Student: What chemical problem does this site on the ant COX assembly mitochondrial protein pose?

Tutor: Its mostly helical surface mixes lysines and aspartates with tyrosines and aliphatic side chains, so a binder must accommodate opposite charges close together while covering nonpolar patches. Nothing here has been made or assayed; structures and binding effects alike are predictions.

Student: The target sequence is: MKRFVLVYIFTVISGDPNDRSLRKVEKDVLIPKLMREITRAEKCANEVNDFNECCVNFGLRMIIKCRKENAQMKTCMEKWYYNDDFIKECTEQYLNERSEYRRTGIPKKGRNKRLETSL

The starting antibody Fv, numbered sequentially along each chain, is: VH: QVQLQQSGTELMRPGASVKISCKAFGYIGIWDEMNWMKQRPGQGLDWIGYIYLKGGDTTNNRKFKGKATLTVDRSSSTAYMELSSLTSEDSAVYYCARDVGGKSGLHYWGQGTLVTVSA VL: DIVLTQSPTYLAVSLGQRATISCRASESLEDEGVNFLHWYQQKPGQPPKLLIYRASNLESGIPARFSGSGSRTDFTLTINPVETDDVATYYCQQNVDDTVTFGSGTKLEIK

A model of the two together, with the target as the first chain:
């Protein structure tokens, strides 16, 4: 138990829970990843579903047959990518999750298998 | 298509101060950093510092502390660098370059501003 | 401060051959599996132009004969095949932390 907790702390809790500054990788990679996940799951869920249904219907032909659905999904996701209020919201969510993890040593775990890698 | 426009050549005397501008065009994200570099003839690039175009916070190279001051006018998306107490060692081309949030590296560069300090 | 050491300082390569430029960092440039090392080309009288970002990603509009590789402290820019338009000075640059440093440059010439 002690050794497991120490290894976990070295890899994740080494930072100050009250620090609100962002490393370059957080700004350029981790927060954008969180943004894309939320956008696909929530903000653009209908456009993503429409594209996925089209891909299932046409299989390998989806490149040609699903161009409208792909364009609608891409347009929706780009809208949120440039939305300053959404970026701030995702940044706050990221920082709050990082602070909690630095404080407790307990990673955020999505119950969804696609989201089990956290930070 | 012009993404960064710098102010023109400056001919200065020792002891004076000069303020160089760099206007950014297009979308400005909250993590976009305007970087400034010094390049003397035939030499490499010295990083001076950066400023967030929306937030206004700065990070400065210690080598240029007290020499260069970075500011931004958020309403016009224009970054400024003021060089104080000019000497012949300050004669160089100065570049602004933009580190776009969500990407890495200096994707857009201004055309450069020549500052000449004659004794 | 992170020091970037480029080699060679001067490189002469025959047209159609491969040019290889090395950049070595005094500290690791890797964070969460991402390497914050970038490559630029600069011709006289012009600002630098981004070629490769995050070690291996080709910037839009840059020919595929430019490629980058490496991780942590050892990085390589490869130009294959070398063309006359490639005569320039090449710089590596890091920004893994809040600071930015550049390599001293490699001048490429056609022999």
């Amino acid at each position: 138990m002690k050794r497991f907790v120490l290894v976990y702390i070295f890899t994740v809790i080494s930072g100050d829970p009250n620090d609100r500054s962002l490393r370059k990788v957080e700004k350029d990679v981790l927060i954008p990843k969180l943004m894309r996940e939320i956008t696909r799951a929530e903000k653009c869920a209908n456009e993503v579903n429409d594209f996925n249904e089209c891909c299932v219907n046409f299989g390998l032909r989806m490149i040609i047959k699903c161009r409208k659905e792909n364009a609608q999904m891409k347009t929706c996701m780009e809208k949120w990518y440039y939305n300053d209020d959404f970026i701030k919201e995702c940044t706050e969510q990221y920082l709050n999750e990082r602070s909690e993890y630095r404080r407790t040593g307990i990673p955020k775990k999505g119950r969804n298998k696609r989201l089990e890698t956290s930070l | 298509q012009v993404q960064l426009q710098q102010s023109g050549t400056e001919l200065m005397r020792p002891g004076a101060s000069v303020k160089i501008s760099c206007k950014a065009f297009g979308y400005i994200g909250i993590w976009d950093e305007m970087n400034w570099m010094k390049q003397r003839p035939g030499q490499g690039l010295d990083w001076i510092g950066y400023i967030y175009l929306k937030g206004g916070d700065t990070t400065n190279n210690r080598k240029f502390k007290g020499k260069a001051t970075l500011t931004v006018d958020r309403s016009s998306s224009t970054a400024y660098m003021e060089l104080s107490s000019l000497t012949s060692e300050d004669s160089a081309v100065y570049y602004c370059a933009r580190d776009v949030g969500g990407k890495s590296g200096l994707h857009y560069w201004g055309q450069g501003t020549l500052v000449t300090v004659s004794a | 401060d992170i020091v970037l050491t480029q080699s060679p300082t001067y490189l002469a390569v025959s047209l159609g051959q491969r040019a290889t430029i090395s950049c070595r960092a005094s500290e690791s440039l890797e964070d969460e599996g991402v390497n914050f090392l970038h490559w630029y080309q600069q011709k006289p009288g012009q600002p630098p132009k981004l070629l490769i970002y995050r070690a291996s990603n080709l910037e839009s509009g840059i020919p595929a004969r430019f490629s980058g590789s490496g991780s942590r402290t050892d990085f390589t820019l490869t130009i294959n095949p070398v063309e006359t338009d490639d005569v320039a000075t090449y710089y590596c640059q890091q920004n893994v932390d809040d600071t930015v440093t550049f390599g001293s440059g490699t001048k490429l010439e056609i022999k």

What is the outcome of heavy-chain G29S with D99Q for complex formation?

Tutor: Complex formation is predicted to be favoured, and this variant becomes the baseline. In CDR-H3, D99 forms a salt bridge with target K24 but sits near the like-charged target D28; neutral glutamine hydrogen-bonds to both. In CDR-H1, serine adds packing against target Y82. This variant alone cannot separate the two effects.

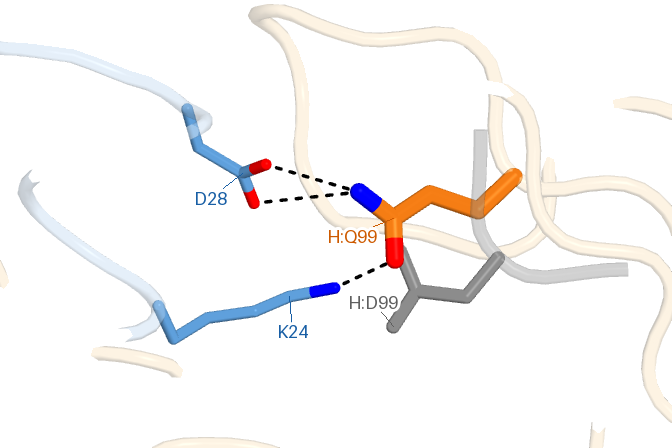
Heavy-chain D99Q beside target K24 and D28, with the old side chain gray, the new one orange and target residues blue. The close-ups each come from a single predicted structure, whose polar contacts are dashed; the text goes by what most predictions agree on, which may be fewer bonds.

Student: Would you expect heavy-chain W31F to destabilise the complex?

Tutor: No, stability likely stays about the same, so tryptophan remains. This CDR-H1 residue lies against target L22, K27, I87 and T91. Phenylalanine trades T91 for target I31 and keeps the rest, suggesting that a smaller ring serves equally well.

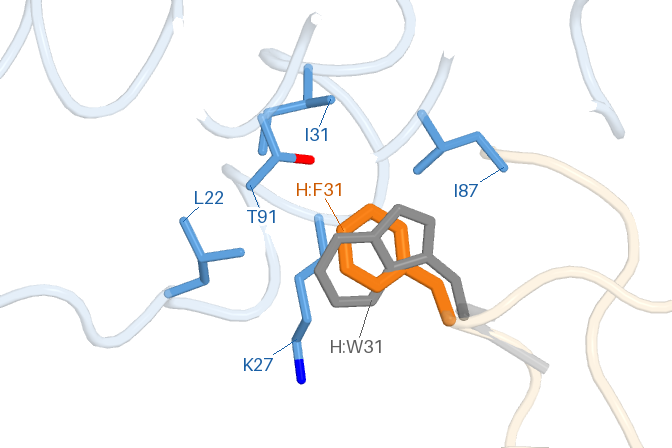
Heavy-chain W31F with target L22, K27, I31, I87 and T91.

Student: Would heavy-chain W31T and S104R with light-chain R54H compromise the hold on the target?

Tutor: Yes, probably severely, and the baseline stands. The substitutions remove the tryptophan's packing, the serine that hydrogen-bonds to target D28, and a CDR-L2 arginine grazing target D28 and V29. No reliable bound arrangement emerges, so the cause cannot be located.

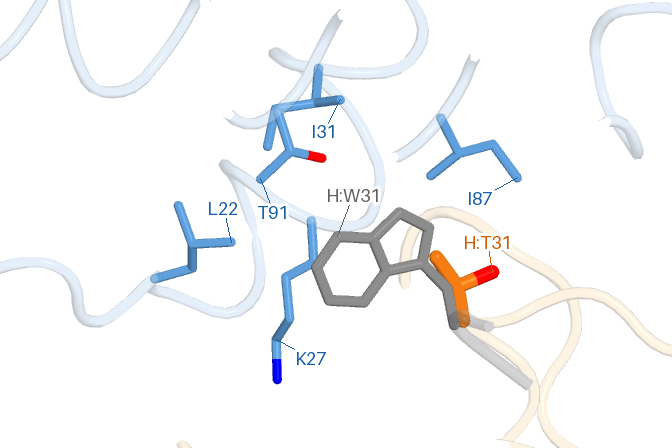
Heavy-chain W31T overlaid on the baseline pose, with target L22, K27, I31, I87 and T91.

Student: How would you characterise binding with heavy-chain Q99A?

Tutor: Predicted binding is essentially unchanged, and glutamine stays. Alanine gives up the hydrogen bonds to target K24 and D28, so these apparently contribute little net benefit, perhaps because water can replace them.

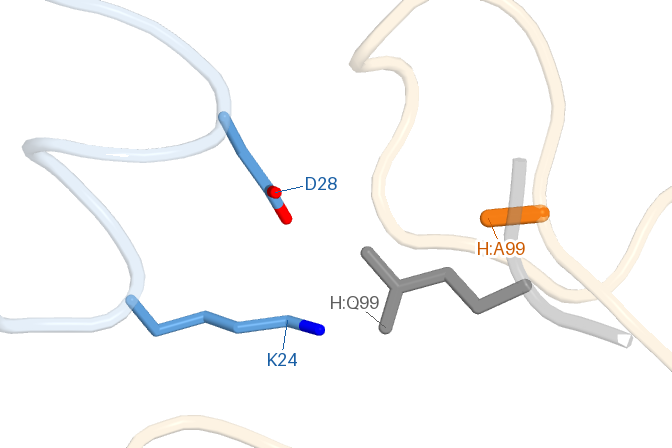
Heavy-chain Q99A with target K24 and D28.

Student: Does the heavy-chain Q99D variant show enhanced affinity over the baseline?

Tutor: No, predicted affinity is diminished, so we keep glutamine. The salt bridge to target K24 returns, but so does the proximity to target D28, and heavy-chain S29 loses its packing on target Y82. Since alanine is tolerated, glutamine's advantage probably lies in its lack of negative charge.

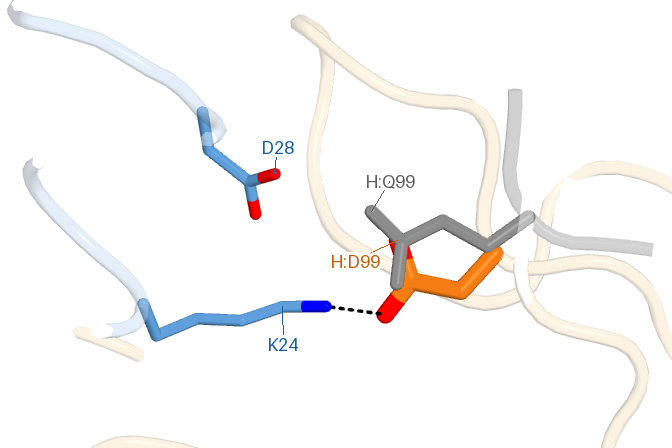
Heavy-chain Q99D with target K24 and D28.

Student: How does heavy-chain Y27S with light-chain D31R and N95Y affect the bound state?

Tutor: The modelled bound state is about as stable, and the baseline is retained. Serine still touches target Y82, as the tyrosine does. The CDR-L1 arginine keeps contact with target V25 but forfeits the aspartate's salt bridge to target R23. In CDR-L3, tyrosine rests against target K24, which asparagine only brushes. Gains and losses may cancel.

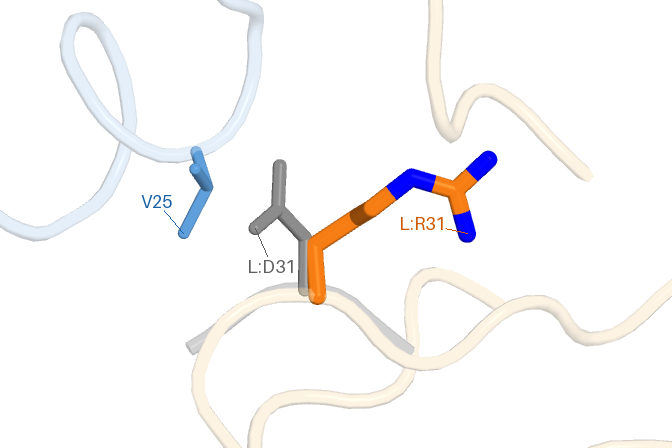
Light-chain D31R near target V25, with the old binder overlaid on the new pose.

Student: What do heavy-chain I28E and W31Q do to complex formation?

Tutor: They are predicted to leave it about the same, and neither is adopted. Both isoleucine and glutamate sit at the fringe, near target Y82. Glutamine keeps only target I87 from the tryptophan's contacts, which suggests that the large ring is dispensable, unless the glutamate compensates.

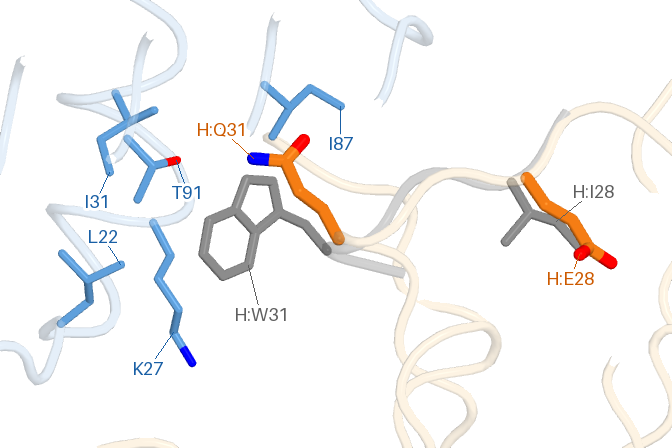
Heavy-chain W31Q and I28E, with target L22, K27, I31, I87 and T91.

Student: Would you expect heavy-chain S29L to destabilise the complex?

Tutor: Yes, it is likely destabilised, so serine stays. Leucine reaches target Y81 as well as Y82, but heavy-chain I30 loses contact with target D84, and the heavy-chain G102 backbone loses its hydrogen bond to target Y81. The extra bulk may displace neighbouring contacts.

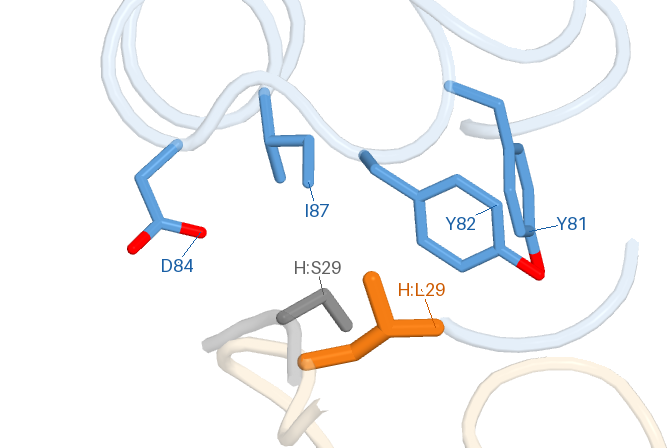
Heavy-chain S29L with target Y81, Y82, D84 and I87.

Student: Would heavy-chain S29P with light-chain V34M and R54Y compromise the hold?

Tutor: Yes, the predicted hold is far weaker, and all three are dropped. Methionine loses the valine's packing against target V25 and V29, while tyrosine stays as peripheral as the arginine. Proline still meets target Y82, but heavy-chain I30 comes away from target D84. Lost nonpolar contact or a constrained loop could be responsible; neither is isolated.

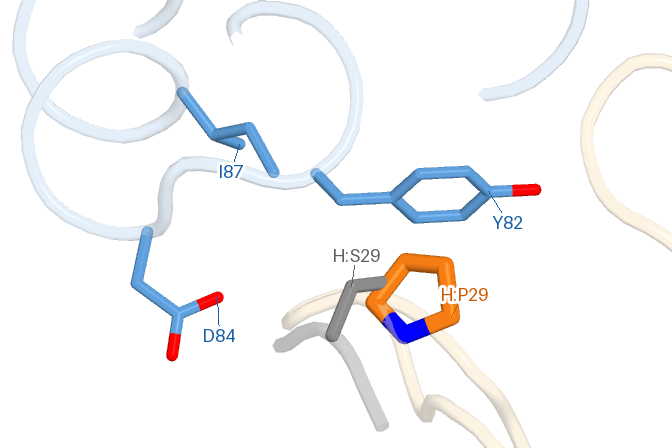
Heavy-chain S29P with target Y82, D84 and I87.

Student: How would you characterise binding with heavy-chain I28P and light-chain F36Y and D98W?

Tutor: Predicted binding is greatly impaired, leaving the baseline in place. In that baseline, light-chain F36 covers target K24 and V25, while the isoleucine and aspartate make only glancing contacts. The variant has no dependable pose, so contacts cannot explain the loss.

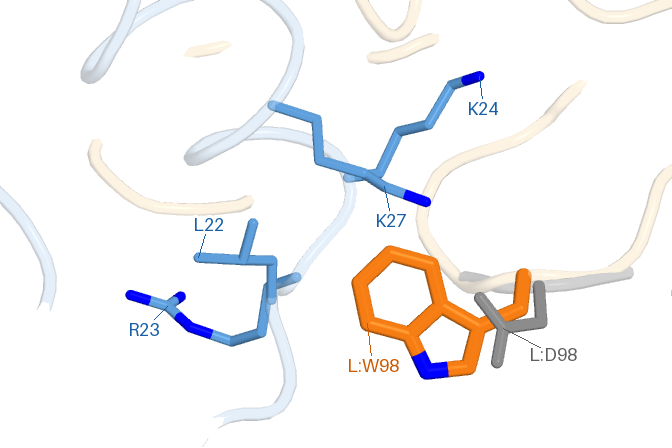
Light-chain D98W overlaid on the baseline pose, with target L22, R23, K24 and K27.

Student: Does the heavy-chain W31R variant show enhanced affinity?

Tutor: Yes, predicted affinity is enhanced, making this the new baseline. Arginine leaves target L22, K27 and T91, keeps target I87, and lies against target Y81, hydrogen-bonding to it, including to its backbone. Phenylalanine and glutamine show no such bonds, so the gain plausibly comes from a long side chain that packs while delivering donors to that tyrosine.

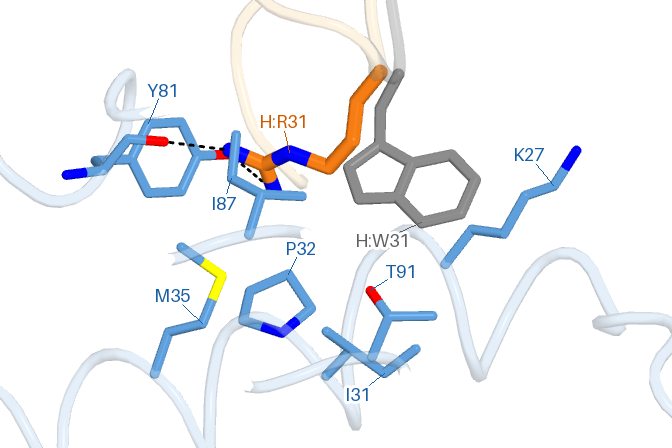
Heavy-chain W31R with target K27, M35, Y81, I87 and T91.

Student: What is the impact of heavy-chain Y50D and Y52D on the bound state?

Tutor: It is predicted to be destabilised, so both CDR-H2 tyrosines stay. Heavy-chain Y52 hydrogen-bonds to target K27, which heavy-chain Y50 skims. Neither aspartate makes a lasting contact, and light-chain D98 loses a salt bridge to that lysine. Complementary charge probably achieves little when side chains are too short to reach.

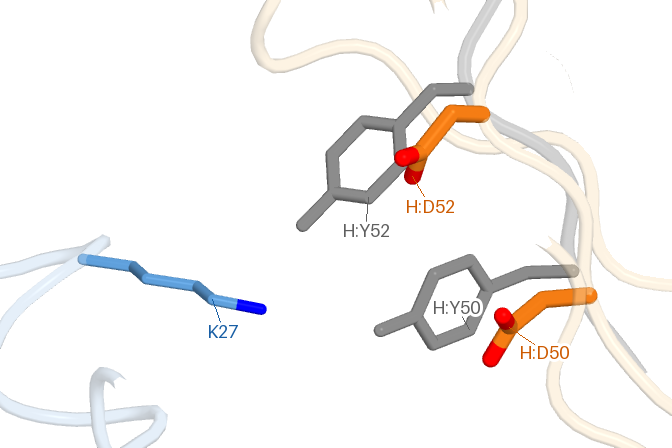
Heavy-chain Y50D and Y52D with target K27.

Student: What outcome do heavy-chain S29T and K103R with light-chain N95D have for complex formation?

Tutor: It is predicted to be favoured, and all three enter the baseline. Threonine keeps target Y82 and adds target I87. Arginine skirts target D28, Y81 and Y82, where lysine has no steady partner. Aspartate turns a glancing contact with target K24 into a salt bridge, despite lying near target D28, and light-chain D98 also pairs with that lysine. Heavy-chain R31 gains target M35 but keeps only its backbone-directed hydrogen bond to target Y81. No single substitution can take the credit.

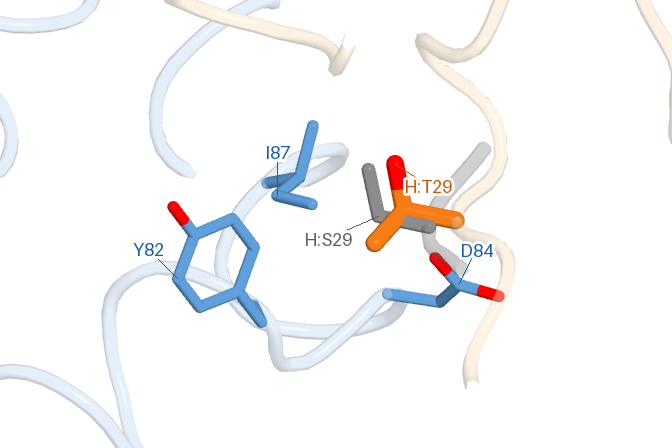
Heavy-chain S29T with target Y82, D84 and I87.

Student: Would you expect light-chain D98W alone to destabilise the complex?

Tutor: Yes, it is likely destabilised, and aspartate is kept. In this baseline, the CDR-L3 aspartate bridges target K24 and K27, whereas tryptophan finds no stable contact. Heavy-chain R31 also slips off target M35. Losing the charge pairing is the likeliest explanation.

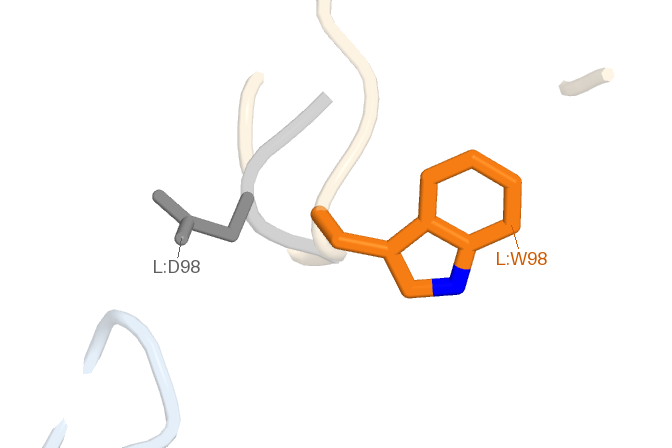
Light-chain D98W, with the old binder overlaid on the new pose and no target residue close enough to draw.

Student: Would heavy-chain G102Y with light-chain F36S compromise the hold?

Tutor: Yes, probably drastically, so the baseline stands. The CDR-H3 glycine bonds through its backbone to target Y81, and the phenylalanine covers target K24 and V25. Tyrosine might crowd the loop and serine might leave a gap, but no trustworthy pose is available to distinguish these.

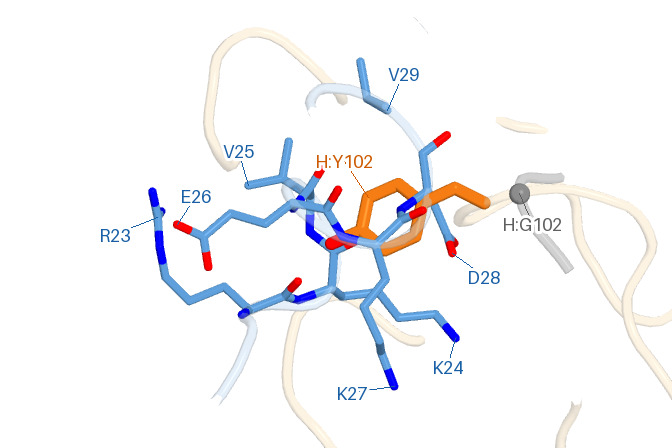
Heavy-chain G102Y overlaid on the baseline pose, with target residues R23 through V29.

Student: Which design is best overall?

Tutor: The one carrying heavy-chain G29T, W31R, D99Q and K103R with light-chain N95D. It is predicted to bind far better than the start, with a confidently modelled interface: VH: QVQLQQSGTELMRPGASVKISCKAFGYITIRDEMNWMKQRPGQGLDWIGYIYLKGGDTTNNRKFKGKATLTVDRSSSTAYMELSSLTSEDSAVYYCARQVGGRSGLHYWGQGTLVTVSA VL: DIVLTQSPTYLAVSLGQRATISCRASESLEDEGVNFLHWYQQKPGQPPKLLIYRASNLESGIPARFSGSGSRTDFTLTINPVETDDVATYYCQQDVDDTVTFGSGTKLEIK

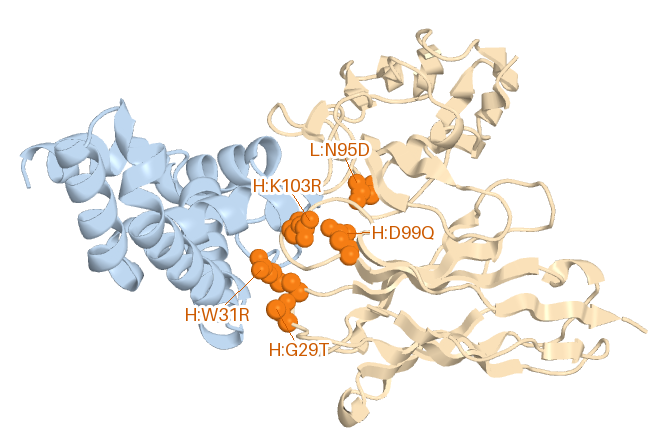
The final complex, with the target pale blue, the binder pale orange and side chains that differ from the start as orange spheres.

Student: So what does this target want from a binder?

Tutor: Around target K24 and K27, the predictions favour well-placed carboxylates at heavy-chain E33 and light-chain D95 and D98, together with tyrosines at heavy-chain 50 and 52. Heavy-chain 99, beside target D28, does better neutral than acidic.

Around target Y81, Y82 and I87, they favour arginine at heavy-chain 31 and a small side chain, serine or threonine, at heavy-chain 29. The best design also retains heavy-chain Y27 and I30 on this patch, heavy-chain K54 paired with target D84, and light-chain V34 and F36 over target V25, though none is varied alone.

They disfavour leucine at heavy-chain 29, tryptophan at light-chain 98, and shortening both CDR-H2 tyrosines to aspartate. Prolines in CDR-H1 and changes at light-chain V34 or F36, or heavy-chain G102 or S104, warrant caution, although their large predicted losses all arise in combinations.